# Designing a nanobody against a halobacterial MarR regulator

How can one binder suit a surface that mixes greasy side chains, charges of both signs and exposed backbone? Burying hydrocarbon is generally favorable, but each polar group stripped of water needs a new partner. The target here is a MarR family transcriptional regulator from Halobacteria, and the binder is a 125-residue nanobody. All structures and binding outcomes below are computed, not measured.

Target sequence: MSTSERRLTVPNEIASPQAKLVYLAVHVTDEPTVTRLQQLLGLSKLTLLPLLASLDDRDLVRRTEDGYVGR

Starting nanobody: QVQLVESGGGLVQAGGSLRLSCAASGSIFDILLMGWYRQAPGKQRELVAAINSFGNTNYADSVKGRFTISRGNAKNTVYLQMNSLSVEDTAVYYCAALAAGPTVVVRGGYDFNYWGQGTQVTVSS

Predicted structure:
């Protein structure tokens, strides 16, 4: 049976490649916890958390109990 | 769209080495993360190694110290150097990419949005 698929337009306001990487990772990962994203992307919390916060401030991701979801 | 072409698979004796290559093409996409997955018969697909556009790497515990992922100088190319191979490394190896473009397809259950067709690696005892 086909899995759910959706099309996503990457907003032009995400200018940096680091922010694009994090944005896409949150949208494609089933369980995008901070730990999962660190492991997948090879990034430290010092790098990852500010990027997630910036995306959250722009309403492009949203923080949940254990991680993030794509908006 | 992004197309991924793997090469380098084949038959190798235990203790031997292989080098896999994956080239990504796509004129309008930024390739942000590339990696390798493998799937052995009767097992679930597992991430082997990944490298992001900044050079950060990640490895499965089962391959640390034996496998090395690296990026090519120009083109969107990654390599997987596999040393000290054993029968347990036998699997289909898939190249995968996380790429940004004007529109991307997102599918649940995957960490990457583009996949190659896979290349067979067989380690004989």
């Amino acid at each position: 049976m086909s899995t759910s698929e959706r099309r996503l337009t990457v907003p032009n306001e995400i200018a940096s490649p680091q922010a694009k990487l994090v944005y896409l990772a949150v949208h494609v990962t089933d369980e995008p916890t901070v730990t999962r994203l660190q492991q997948l992307l090879g990034l430290s919390k010092l790098t990852l958390l500010p990027l997630l916060a910036s995306l959250d401030d722009r309403d492009l991701v949203r923080r949940t109990e254990d991680g993030y979801v794509g908006r | 769209q992004v197309q991924l072409v793997e090469s380098g698979g084949g038959l190798v004796q235990a203790g031997g080495s292989l080098r896999l290559s994956c080239a990504a093409s796509g004129s309008i996409f930024d390739i942000l993360l590339m990696g390798w997955y493998r799937q052995a018969p009767g097992k679930q697909r597992e991430l082997v190694a990944a490298i992001n556009s900044f050079g950060n790497t990640n490895y499965a515990d089962s391959v640390k110290g034996r496998f090395t992922i690296s990026r090519g100088n120009a083109k969107n190319t990654v390599y997987l150097q596999m040393n000290s191979l054993s029968v347990e490394d036998t699997a289909v190896y898939y190249c995968a990419a996380l790429a940004a473009g004007p529109t991307v397809v997102v599918r649940g259950g995957y960490d990457f949005n583009y996949w190659g067709q896979g290349t067979q690696v067989t380690v004989s005892s």

Numbering runs sequentially along each chain, without an antibody scheme. Each variant is made from, and compared with, the baseline: the best design so far.

## Phe54→Leu

Problem: Phe54, in the binder's CDR2 loop, rests against target Pro17 and Gln18. Does leucine reduce predicted binding?

Solution: Yes, it reduces it. The variant cannot be placed reliably on the target. Leucine may be a poor substitute for a flat ring against this helix.

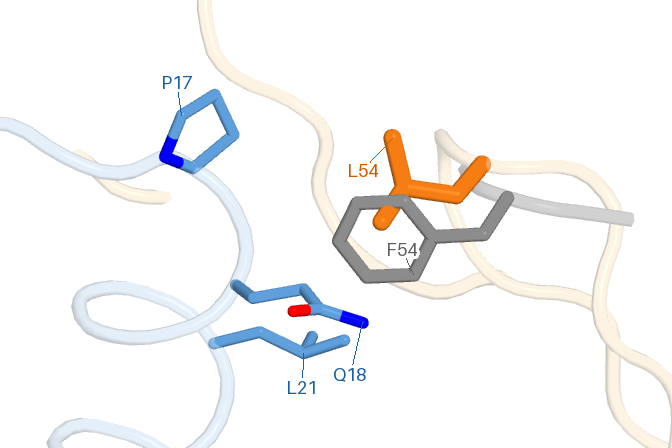
Phe54→Leu, with the old side chain gray, the new one orange, and target Pro17, Gln18 and Leu21 blue. Only one of the repeated predictions is pictured each time, with dashes for its possible hydrogen bonds; some don't hold up in repeat predictions, and the text doesn't count them.

## Ala99→Gly

Problem: Ala99 in CDR3 grazes target Leu24. Is glycine's predicted effect on affinity enhancing, neutral or detrimental?

Solution: Neutral, so the baseline stays. Glycine keeps the same faint contact, suggesting that the methyl group contributes little.

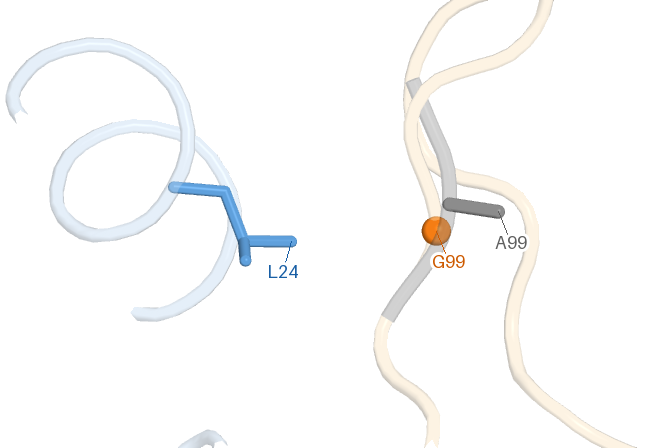
Ala99→Gly beside target Leu24.

## Asn58→Asp

Problem: Asn58 in CDR2 lies against target Gln39 and hydrogen-bonds to its backbone. Is aspartate a gain, a loss or neutral for binding?

Solution: A predicted loss, with no dependable bound structure. Aspartate cannot donate a side-chain hydrogen bond, and its charge may be unwelcome near a backbone carbonyl.

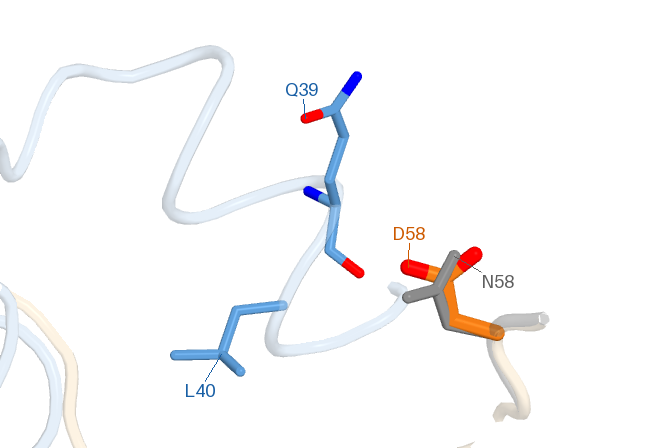
Asn58→Asp, laid onto the baseline's pose, with target Gln39 and Leu40.

## Phe54→Tyr and Thr57→Leu

Problem: In CDR2, Phe54 contacts target Pro17 and Gln18, while Thr57 brushes target Gly42. Does this double variant hold on more tightly?

Solution: Seemingly not; its predicted grip loosens. Its placement is uncertain, and either the added hydroxyl or the bulkier leucine could be responsible.

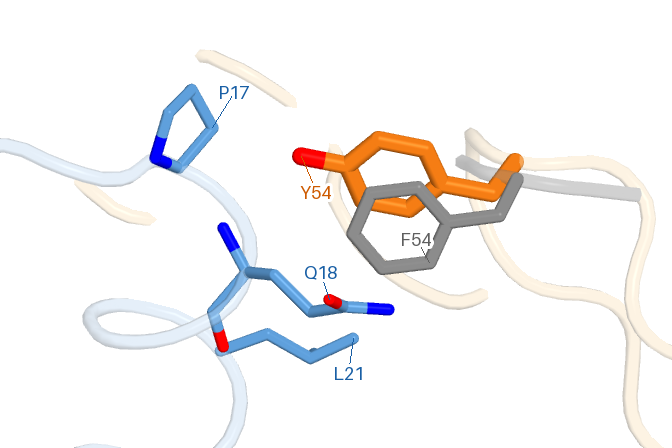
Phe54→Tyr with target Pro17, Gln18 and Leu21.

## Asn52→Ser

Problem: Asn52 in CDR2 touches target Leu21 and hydrogen-bonds to the backbone of target Leu41. With serine as the only difference, would binding remain the same?

Solution: Yes, it is predicted to stay about the same, and the baseline stands. Serine loses the hydrogen bond and only skims Leu21, so those contacts appear dispensable.

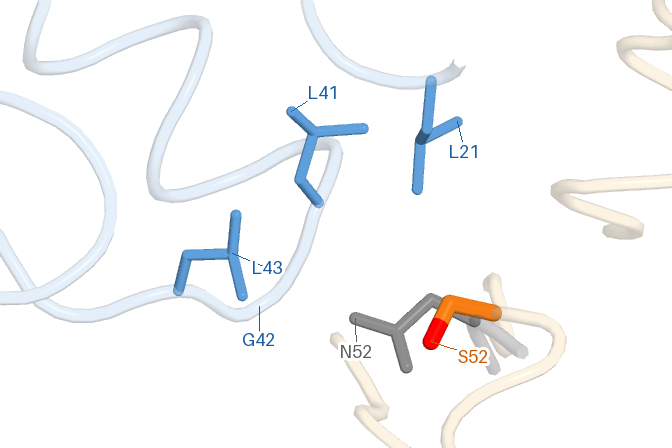
Asn52→Ser with target Leu21, Leu41, Gly42 and Leu43.

## Thr103→Asp

Problem: Thr103 in CDR3 leans on target Arg7. Would aspartate be expected to raise or lower binding?

Solution: Neither; predicted binding is about unchanged, and threonine stays. Aspartate touches Arg7 without forming a salt bridge, and binder Gly109 loses its hydrogen bond to target Asp30. Placing opposite charges close together does not guarantee a benefit.

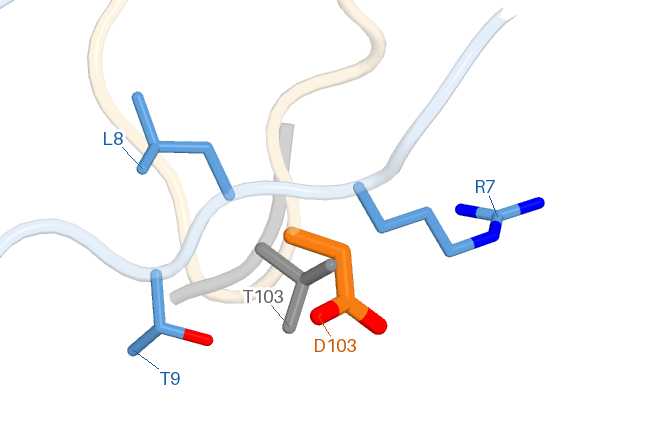
Thr103→Asp with target Arg7, Leu8 and Thr9.

## Val106→Trp and Gly108→Pro

Problem: In CDR3, Val106 pairs backbone to backbone with target Arg6 and contacts Arg6, Leu8 and Val28. Binder Gly108 just reaches target Ser4 and Asp30. Do these mutations reduce predicted binding?

Solution: No, they increase it greatly, and both enter the baseline. Trp106 keeps valine's contacts and adds target Arg7 and His27, while Pro108 settles against target Arg6. Binder Ala100 now meets target Lys20, though binder Leu98 and Thr103 draw away from target Ala25 and Arg7, respectively. The broad indole may fill space between strand and helix, and proline may stiffen the loop, but this variant cannot apportion the credit.

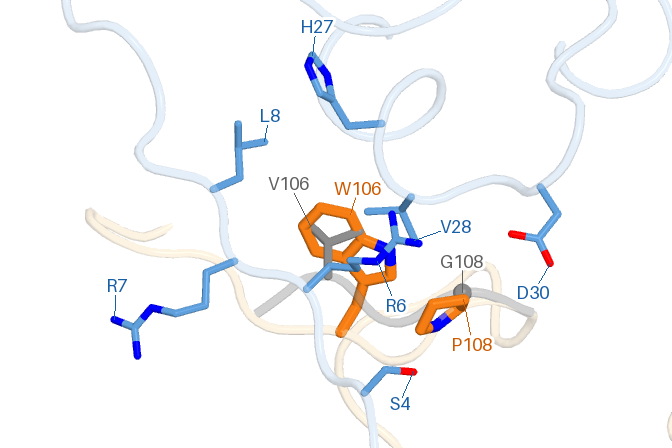
Val106→Trp and Gly108→Pro with target Ser4, Arg6, Arg7, Leu8, His27, Val28 and Asp30.

## Trp106→Ile

Problem: Binder Trp106 spans target Arg6, Arg7, Leu8, His27 and Val28. Is isoleucine enhancing, neutral or detrimental to computed affinity?

Solution: Detrimental. Isoleucine keeps the backbone hydrogen bond but loses target Arg7. Among other shifts, binder Pro108 moves from target Arg6 to Ser4, and binder Pro102 loses its backbone bond to target Val10. Tryptophan's breadth probably helps seat the whole loop.

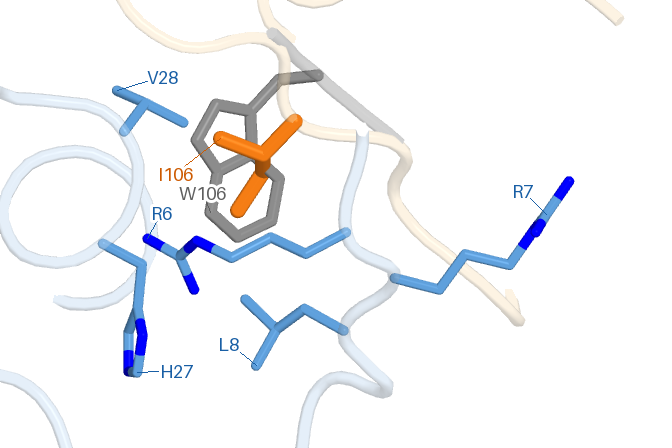
Trp106→Ile with target Arg6, Arg7, Leu8, His27 and Val28.

## Leu32→Ile

Problem: Leu32 in CDR1 sits against target Lys20 and Leu21. Should its isomer be labelled a gain, a loss or neutral?

Solution: A large predicted loss. Isoleucine keeps Leu21 but trades Lys20 for target Leu24, and the binder's Asp30 loses its salt bridge to Lys20. Branching nearer the backbone may shift CDR1.

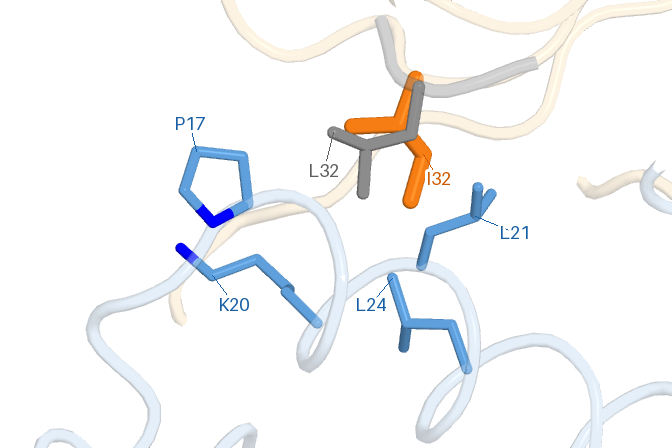
Leu32→Ile with target Pro17, Lys20, Leu21 and Leu24.

## Asn58→Thr and Pro108→Gly

Problem: Binder Asn58 touches and hydrogen-bonds to target Gln39, and binder Pro108 rests on target Arg6. Does this variant grip more tightly?

Solution: Seemingly not; its modelled hold weakens. Threonine preserves the Gln39 contacts, while glycine gives up Arg6 for a backbone hydrogen bond with target Ser4. Losing proline's packing and rigidity is a plausible cause, though neither mutation is tested alone.

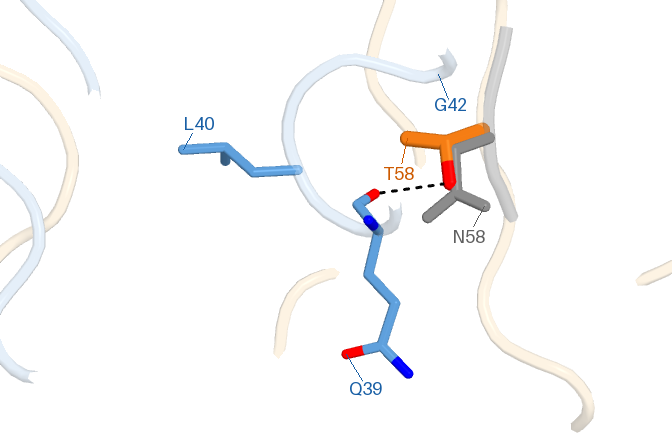
Asn58→Thr with target Gln39, Leu40 and Gly42.

## Phe54→Asn and Gly109→Asn

Problem: Binder Phe54 covers target Pro17 and Gln18, and the backbone of Gly109 in CDR3 hydrogen-bonds to target Asp30. With asparagine at both positions, would binding remain the same?

Solution: No, it is predicted to fall sharply, and no trustworthy complex emerges. Losing the ring may matter, as the leucine variant suggests, but a side chain at 109 could also strain the loop.

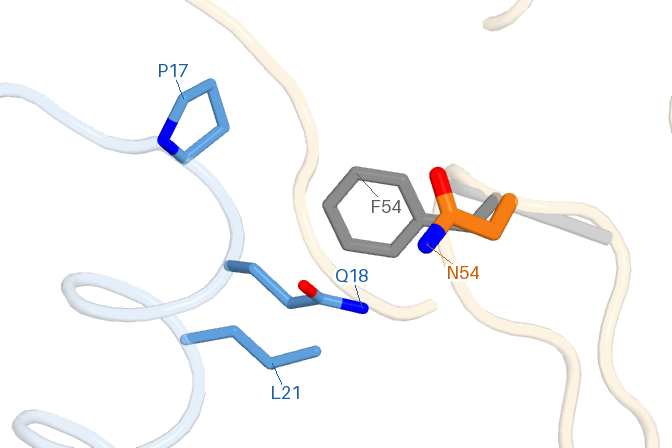
Phe54→Asn, laid onto the baseline's pose, with target Pro17, Gln18 and Leu21.

## Asn56→Trp and Pro102→Thr

Problem: Asn56 in CDR2 contacts target Gly42, and Pro102 in CDR3 shares a backbone hydrogen bond with target Val10. Would these mutations be expected to raise or lower binding?

Solution: Lower it, most likely, and by a lot. Tryptophan lies on target Leu43, threonine keeps the backbone bond, and binder Ala100 shifts from target Lys20 to Leu24. These contacts do not explain so large a drop.

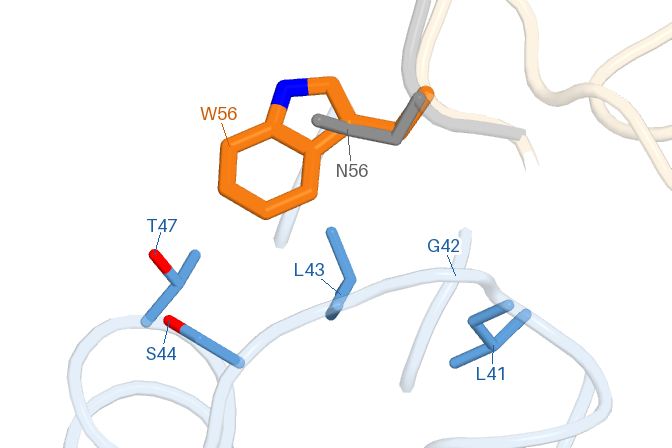
Asn56→Trp with target Leu41, Gly42, Leu43, Ser44 and Thr47.

## Ala50→Val

Problem: Ala50 in CDR2 makes only glancing contact with target Leu40. Does valine reduce predicted binding?

Solution: No, it increases it, and Val50 joins the baseline. Valine presses against Leu40, and binder Leu33 gains contact with target Leu41. Fuller hydrophobic packing apparently outweighs losing the salt bridge between binder Asp30 and target Lys20.

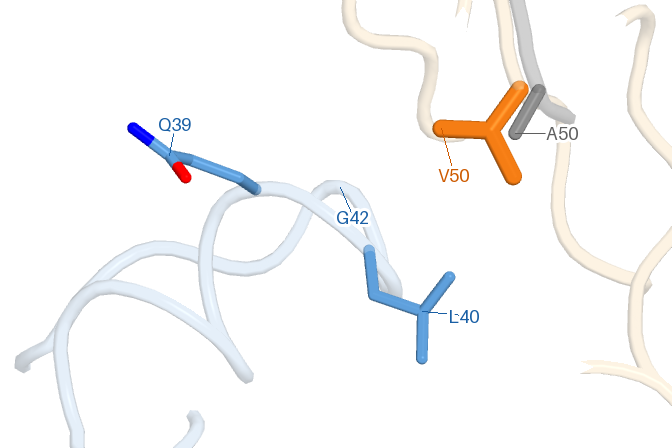
Ala50→Val with target Gln39, Leu40 and Gly42.

## Leu98→His and Gly101→Pro

Problem: In CDR3, Leu98 lightly contacts target Leu21, Leu24, Ala25 and Val28, and Gly101 grazes target Val10. Is this pair of mutations enhancing, neutral or detrimental?

Solution: Strongly detrimental to predicted affinity, with the bound arrangement unresolved. Histidine may be too polar for this greasy patch, proline may distort the loop, or both.

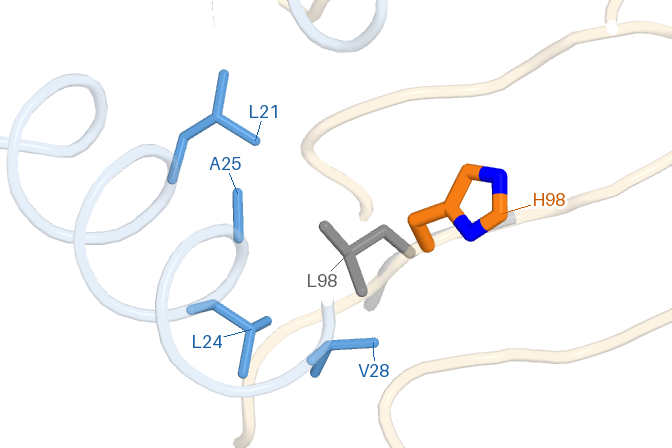
Leu98→His, laid onto the baseline's pose, with target Leu21, Leu24, Ala25 and Val28.

## Trp106→Ile with Val50 present

Problem: Binder Trp106 still contacts target Arg6, Arg7, Leu8, His27 and Val28. On this baseline, is isoleucine a gain, a loss or neutral?

Solution: A predicted loss again. Position 106 loses target Arg7, and binder Pro108 leaves target Arg6. Binder Arg107 gains a salt bridge with target Glu5, and binder Pro102 a hydrogen bond to target Thr9, but these apparently cannot replace the lost packing.

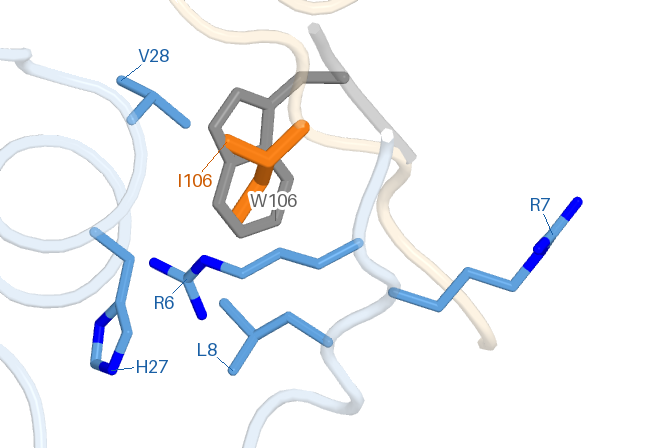
Trp106→Ile with target Arg6, Arg7, Leu8, His27 and Val28.

## Gly101→Glu

Problem: Gly101 in CDR3 scarcely reaches target Val10. Does the glutamate variant hold on more tightly?

Solution: Seemingly yes; predicted binding improves, and Glu101 enters the baseline. Glutamate also only skims Val10, while binder Leu33 gains contact with target Leu21. The local contacts do not explain the improvement, which may be indirect.

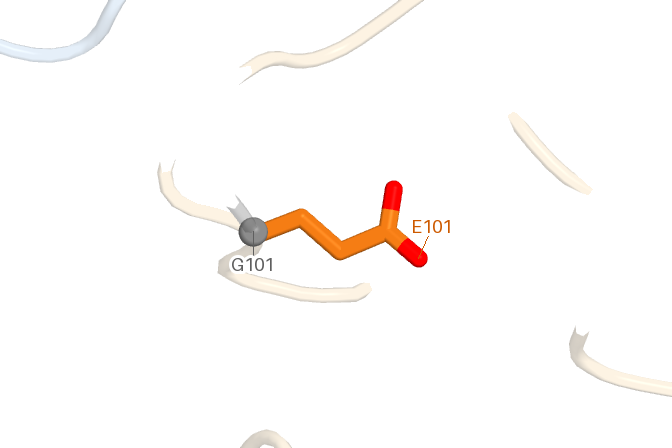
Gly101→Glu, with no target residue close enough to be drawn.

## Leu98→Asp

Problem: Binder Leu98 now rests against target Leu24. If aspartate were the only difference, would binding remain the same?

Solution: No, it is expected to drop steeply, and the variant finds no convincing position on the target. Burying a charge against a nonpolar helix face is probably costly.

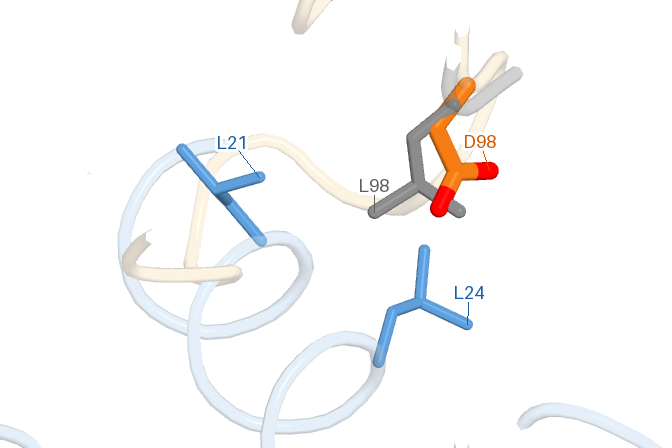
Leu98→Asp, laid onto the baseline's pose, with target Leu21 and Leu24.

## Leu33→Ser

Problem: Leu33 in CDR1 contacts target Leu21, Leu40 and Leu41. Would serine be expected to raise or lower binding?

Solution: Lower it greatly, most likely. No reliable complex is predicted. Small, polar serine probably leaves a gap among the target's leucines.

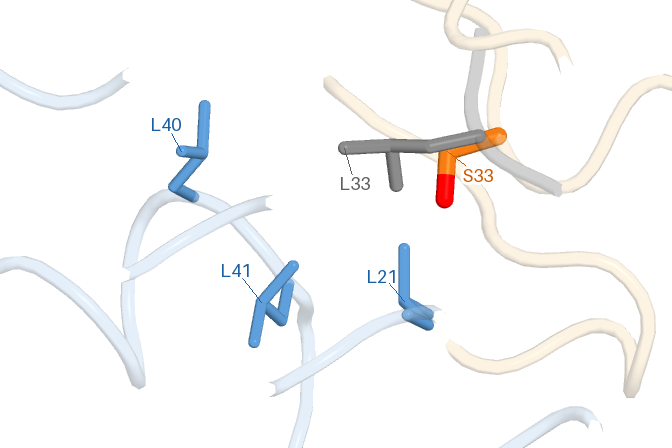
Leu33→Ser, laid onto the baseline's pose, with target Leu21, Leu40 and Leu41.

## The resulting design

The best design carries Ala50→Val, Gly101→Glu, Val106→Trp and Gly108→Pro. It is predicted to bind far better than the starting nanobody, and its interface is modelled with confidence.

Final sequence: QVQLVESGGGLVQAGGSLRLSCAASGSIFDILLMGWYRQAPGKQRELVAVINSFGNTNYADSVKGRFTISRGNAKNTVYLQMNSLSVEDTAVYYCAALAAEPTVVWRPGYDFNYWGQGTQVTVSS

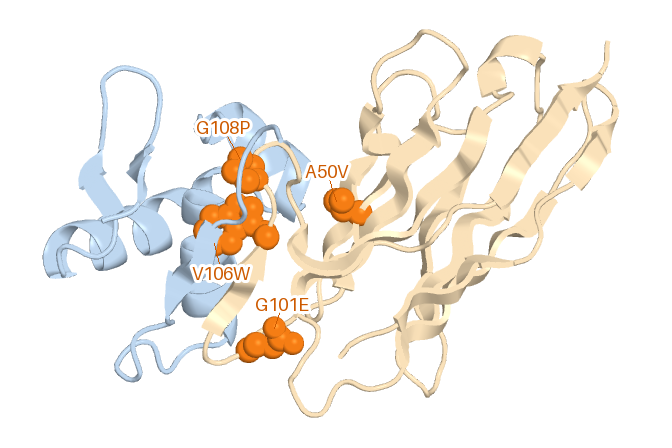
The final complex, with the target pale blue, the binder pale orange and side chains that differ from the start as orange spheres.

## What this target wants from a binder

The predictions favor well-fitted hydrophobic side chains on the target's helices: binder Leu33 and Val50 around target Leu40, binder Leu32 and Leu98 along target Lys20, Leu21 and Leu24, and binder Phe54 over target Pro17 and Gln18.

They also favor a CDR3 whose positions 102, 104 and 106 pair with the backbone of target Val10, Leu8 and Arg6. A large aromatic suits 106, where tryptophan outperforms isoleucine. Pro108 accompanies it, although its separate contribution is unproven, and Glu101 helps for unclear reasons.

Among the polar contacts, binder position 58 appears to prefer a neutral hydrogen-bond donor facing target Gln39. Binder Gly109 bonds to target Asp30 and binder Asp111 to target Arg36, but neither is tested alone. Binder positions 52, 99 and 103 tolerate the mutations tried.

The predictions argue against polar replacements for the binder's Leu33 and Leu98, isoleucine at 32, aspartate at 58 and removing the ring at 54. At this site, they tend to reward close packing more than an added salt bridge.